Substitutions in a minibinder against a bacterial pyrophosphokinase

The target was bacterial 2-amino-4-hydroxy-6-hydroxymethyldihydropteridine pyrophosphokinase, an enzyme of folate biosynthesis. Its site combined an acidic patch on a helix and a strand with several loops carrying proline, aromatic and charged residues.

Target sequence: MLKAYVALGANLGEPALQIEAALNRLAQLPETRLPARSRLYRSAPLGPAGQPDYCNAVAALETGLEPHALLDHLQAIERDAGRVRGERWGARYLDLDLLLHGDCRIDDERLKLPHPELANRVFVLQPLAEIAPALELPGHGPISARLAALPHWEIAPWA

Starting binder, 91 residues: NRRRSRRYPPGQYEFIFSDLRYRFYKFRQRYSDDIPEIVEDFIDLVEYFLELIEEILENDNSPEVREVVRELLREIRRQIEEFIRRLRRNQ

All structures and effects on binding described here came from prediction and are presumably fair estimates, but none was measured. Each mutant was made from the best design so far, called the parent, and compared with it. All substitutions were in the binder.

1. The double substitution p.Lys26Met and p.Gln91Asn gave a large predicted loss. In the parent, Lys26 on the first helix formed salt bridges with target Glu78 and Asp97 and a hydrogen bond to the Leu96 backbone, while the terminal Gln91 lay against target Arg88. The mutant could not be placed reliably on the target. Removing a positive charge from an acidic patch was a plausible cause, although the two substitutions were not separated.

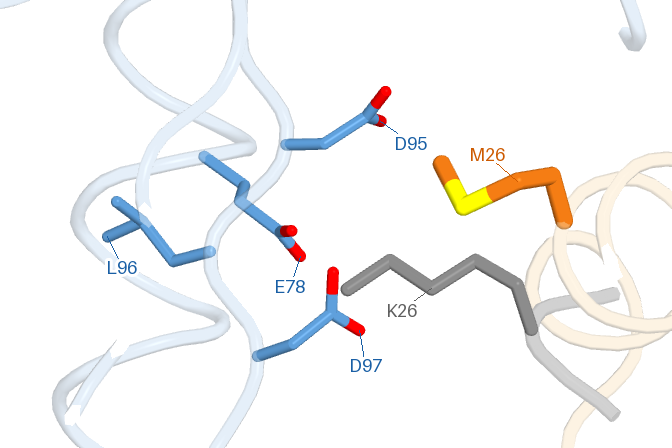
Substitution p.Lys26Met, laid onto the parent's pose near target Glu78, Asp95, Leu96 and Asp97, with the old side chain gray, the new one orange and target residues blue. Dashes in these pictures mark polar contacts in a single prediction; some don't hold up in repeat predictions, and the text doesn't count them.

2. Together, p.Ser18Glu and p.Tyr25Trp were expected to hurt badly. On the first helix, Ser18 had hydrogen-bonded to target Glu117, and Tyr25 had rested against target Lys112, His115 and Pro116, with a hydrogen bond to the Lys112 backbone. Again, no dependable pose emerged. Glutamate may have repelled Glu117, or the bulkier tryptophan may have fitted poorly in place of tyrosine.

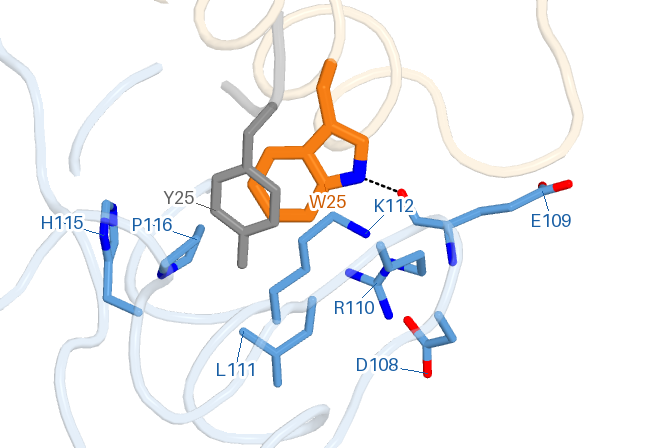
Substitution p.Tyr25Trp beside target Lys112, His115 and Pro116.

3. With p.Arg21Lys, the prediction was essentially unchanged. Arg21, on the first helix, had both packed against target Glu117 and formed a salt bridge with it. Lysine kept only the packing, and new contacts appeared elsewhere with target Arg88 and Trp89. The salt bridge therefore seemed dispensable. The starting design remained the parent.

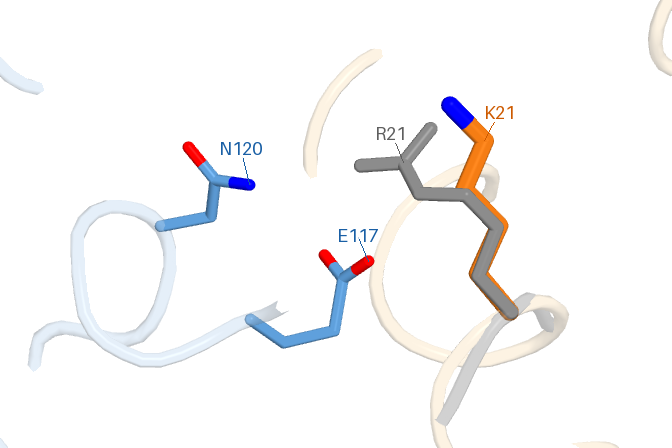
Substitution p.Arg21Lys near target Glu117 and Asn120.

4. The mutant carrying p.Phe15Tyr and p.Arg21Ser was superior by the score. Tyr15, on the first helix, retained phenylalanine's packing against target Val122, Pro151 and Trp153, and its hydroxyl allowed an added hydrogen bond to the Pro151 backbone. Ser21 gave up the salt bridge and scarcely reached target Glu117. The pose shifted: binder Tyr8 met target Trp153 and binder Tyr48 met target Leu46 and Pro48, while some contacts with target Trp89 lapsed. Either substitution could have contributed, and both passed into the new parent.

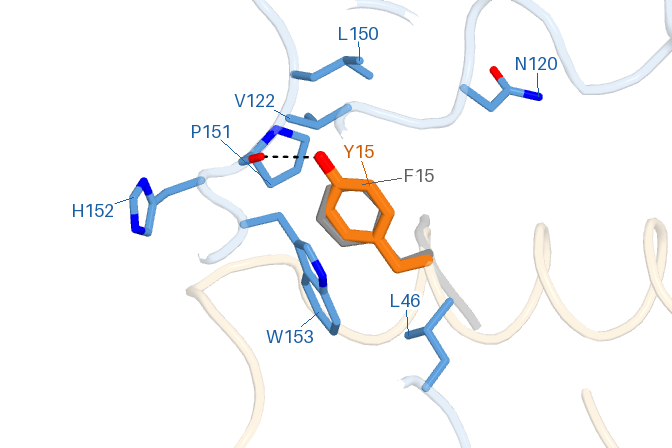
Substitution p.Phe15Tyr among target Val122, Pro151, His152 and Trp153.

5. Combining p.Asp41Asn and p.Leu52Met made no appreciable difference to the prediction. Both lay on the second helix. Asn41 exchanged aspartate's salt bridge with target Arg83 for a backbone hydrogen bond involving target Trp89. Met52 covered target Gly47 and Pro48 as leucine had, suggesting that one nonpolar side chain could stand in for another there. The parent was retained.

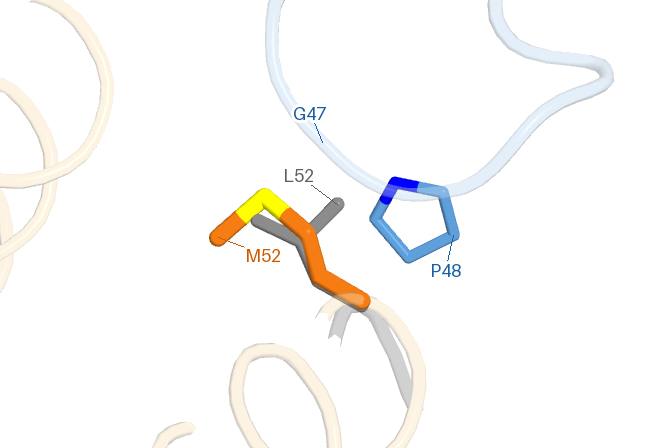
Substitution p.Leu52Met beside target Gly47 and Pro48.

6. The single substitution p.Leu52Gln was far inferior by the score. Unlike leucine, glutamine made no lasting contact with the target. The pose shifted, and binder Tyr8 and Tyr48 lost the contacts they had gained in mutant 4. A polar amide was probably a poor partner for the largely nonpolar surface of target Gly47 and Pro48.

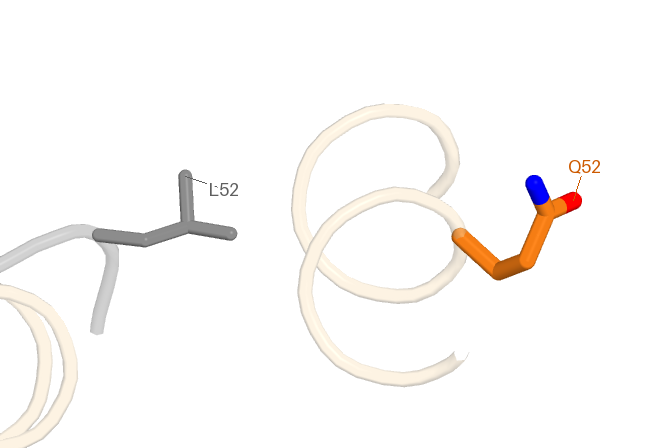
Substitution p.Leu52Gln, with the old binder laid onto the new pose and no target residue close enough to be drawn.

7. At the same position, p.Leu52Trp produced a clear predicted gain. Tryptophan kept the packing on target Gly47 and Pro48, extended it to Leu46 and hydrogen-bonded to the Gly47 backbone. Elsewhere, binder Ser21 gained a hydrogen bond to target Glu117, and binder Tyr48 lost one to target Gln51. The indole presumably suited this loop because it offered both a broad nonpolar face and an NH donor. This mutant became the parent.

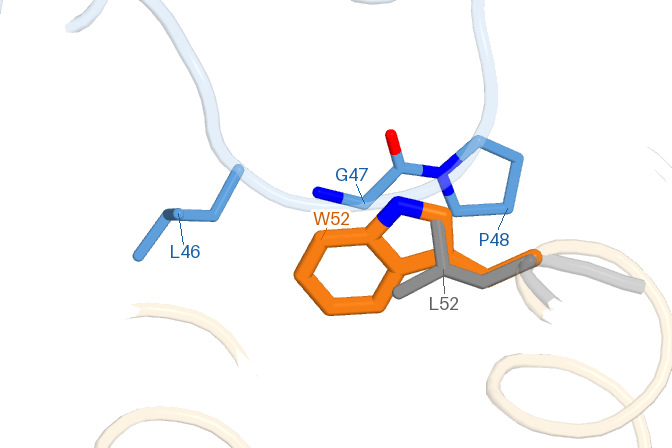
Substitution p.Leu52Trp against target Leu46, Gly47 and Pro48.

8. A large predicted loss followed p.Gln12Glu and p.Glu14Gln, both on the first helix. Gln12 had hydrogen-bonded to the backbone of target His152 and packed against Trp153, whereas Glu12 held no stable contact. Gln14 only grazed target Pro151, on which glutamate had rested. The pose moved, and binder Tyr8 left Trp153. The pair conserved net charge, so the local contacts seemed the likelier explanation.

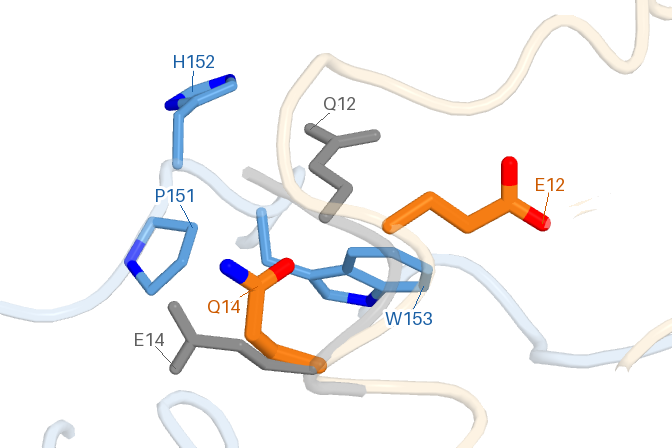
Substitutions p.Gln12Glu and p.Glu14Gln near target Pro151, His152 and Trp153.

9. The pairing of p.Glu14Ile with p.Trp52Gln was expected to hurt severely. Ile14 kept the contact with target Pro151 and added one with Asn120, but Gln52 lost all of tryptophan's hold on target Leu46, Gly47 and Pro48, and the pose shifted. Mutant 6 pointed to Gln52 as the probable cause, leaving the value of Ile14 unknown.

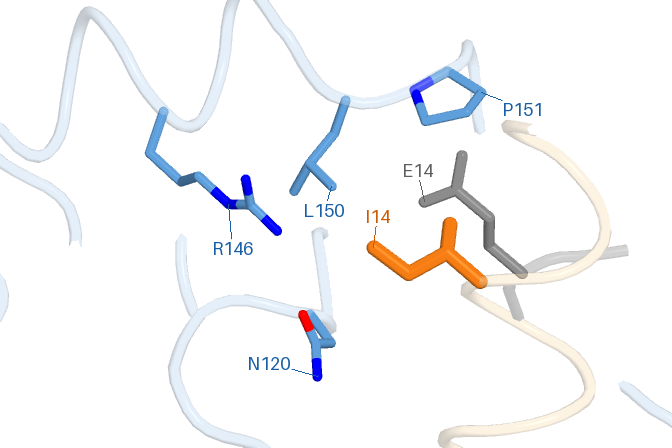
Substitution p.Glu14Ile near target Asn120 and Pro151.

10. The reversion p.Ser21Arg left the mutant markedly inferior by the score. Arginine replaced serine's hydrogen bond to target Glu117 with packing and a salt bridge, so the contacts alone did not explain the result. Perhaps the long side chain was less well accommodated in the pose adopted since mutant 4. In this parent, at least, the model preferred serine despite the opportunity for an ion pair.

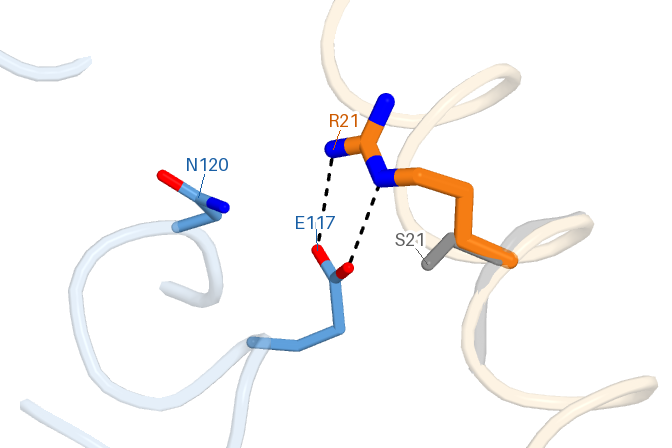
Substitution p.Ser21Arg near target Glu117 and Asn120.

11. On its own, p.Gln12Glu caused a large predicted loss. Glutamate again failed to keep glutamine's contacts with target His152 and Trp153, and more distant packing, including that of binder Trp52 on target Leu46, also lapsed. Glutamine's amide can donate a hydrogen bond to a backbone carbonyl while a carboxylate cannot, which may explain the difference. This substitution could by itself have accounted for mutant 8.

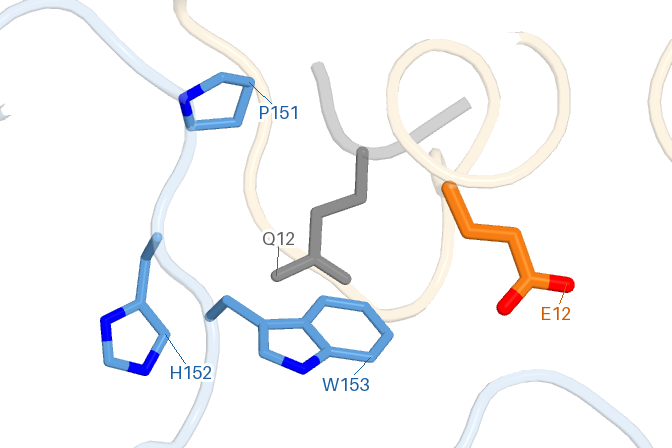
Substitution p.Gln12Glu beside target Pro151, His152 and Trp153.

12. The substitution p.Arg4Lys was predicted to be about neutral. In the binder's N-terminal loop, either side chain merely brushed target Ala49. Binder Tyr15 gained a contact with target Phe123, while Ser21 lost its hydrogen bond to target Glu117, suggesting that this bond was not essential. The parent was kept.

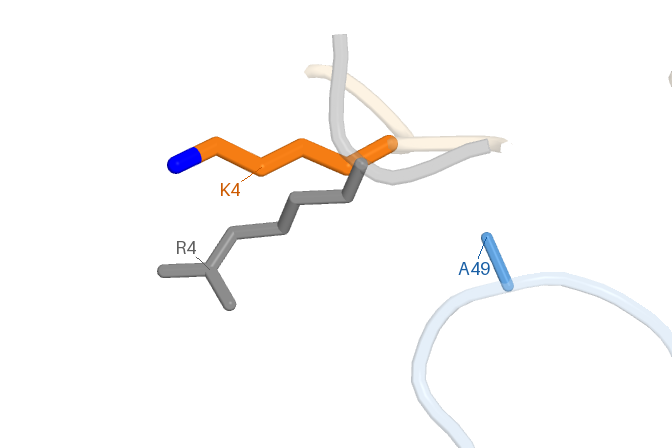
Substitution p.Arg4Lys near target Ala49.

13. Introducing p.Lys26Leu with p.Glu47Leu was expected to hurt greatly. No reliable pose was found. Glu47, on the second helix, had made only marginal contact with target Trp89, whereas Lys26 had bridged target Glu78 and Asp97. As in mutant 1, a nonpolar residue could not supply those salt bridges, which made position 26 the stronger suspect, though it was never changed alone.

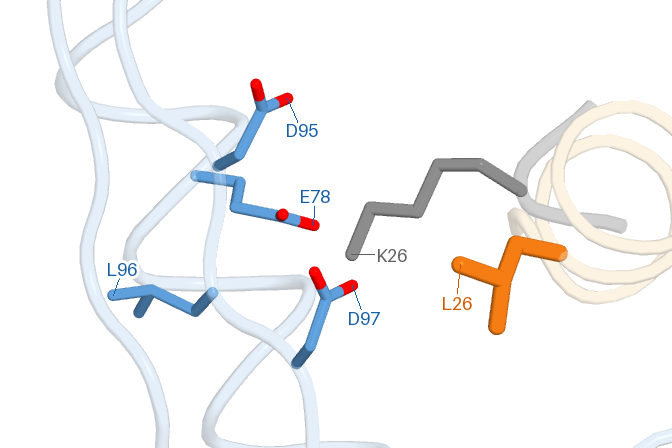
Substitution p.Lys26Leu near target Glu78, Asp95, Leu96 and Asp97.

14. For p.Arg23Gln, the predicted loss was large. Arg23, on the first helix, had only skimmed target Tyr54, and glutamine made a similarly faint contact with target Trp89. Elsewhere, binder Arg30 gained a hydrogen bond to the target Leu94 backbone, and Ser21 lost its bond to target Glu117. These small changes did not account for the outcome, although the removal of a positive charge near the acidic patch may have mattered.

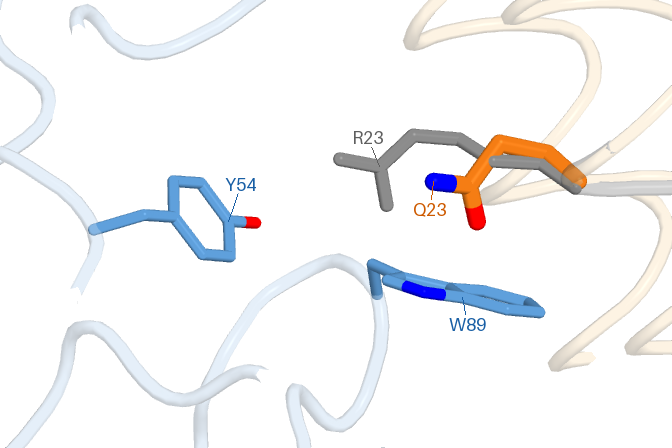
Substitution p.Arg23Gln near target Tyr54 and Trp89.

15. The mutant with p.Arg3Pro was level with the parent by the score. Neither arginine nor proline kept contact with the target from this position in the N-terminal loop, which probably explained the tolerance. The substitution was not carried forward.

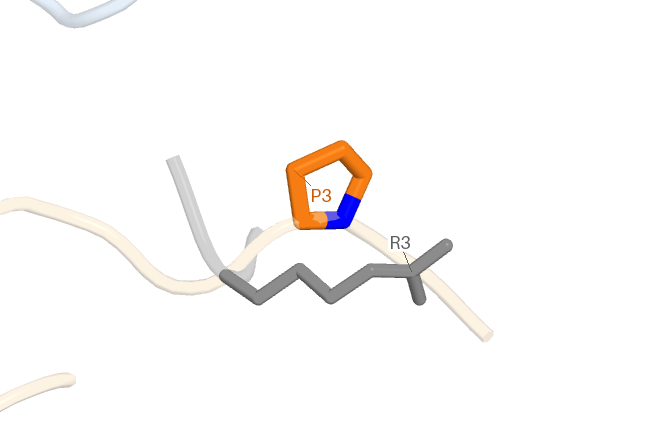
Substitution p.Arg3Pro, with no target residue close enough to be drawn.

The best design overall was mutant 7, which carried p.Phe15Tyr, p.Arg21Ser and p.Leu52Trp. It was far superior to the starting design by the score, and its interface was predicted with confidence.

Final binder: NRRRSRRYPPGQYEYIFSDLSYRFYKFRQRYSDDIPEIVEDFIDLVEYFLEWIEEILENDNSPEVREVVRELLREIRRQIEEFIRRLRRNQ

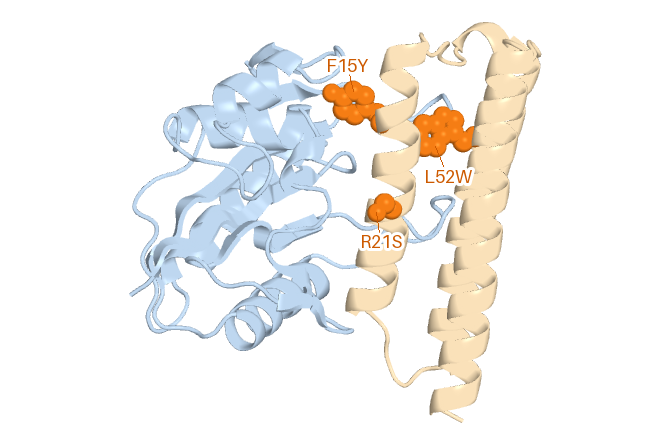
The whole final complex, with the target pale blue, the binder pale orange and the side chains that differ from the start shown as orange spheres.

The predictions favored a binder that held two target loops while supplying positive charge to the acidic patch. On the Leu46–Pro48 loop, binder position 52 needed nonpolar surface, best provided by tryptophan with its backbone hydrogen bond, and Tyr48 packed alongside it. On the Pro151–Trp153 loop, the favored arrangement was a neutral amide at binder position 12 and an aromatic ring at 15, although tyrosine's advantage over phenylalanine was never isolated. Binder Lys26 and Arg30 paired with target Glu78, Asp95 and Asp97, while binder Tyr22 and Tyr25 packed around target His115. Of these, Tyr22 and Arg30, like Tyr48, were never varied. Beside target Glu117, the predictions favored a small serine at binder position 21.

The model argued against glutamine at binder positions 23 and 52, glutamate at 12 and a return to arginine at 21. On the weaker evidence of double mutants, it also disfavored a nonpolar residue at 26 and the combination of Glu18 with Trp25. Binder positions 3 and 4 tolerated the substitutions tried, with no predicted gain.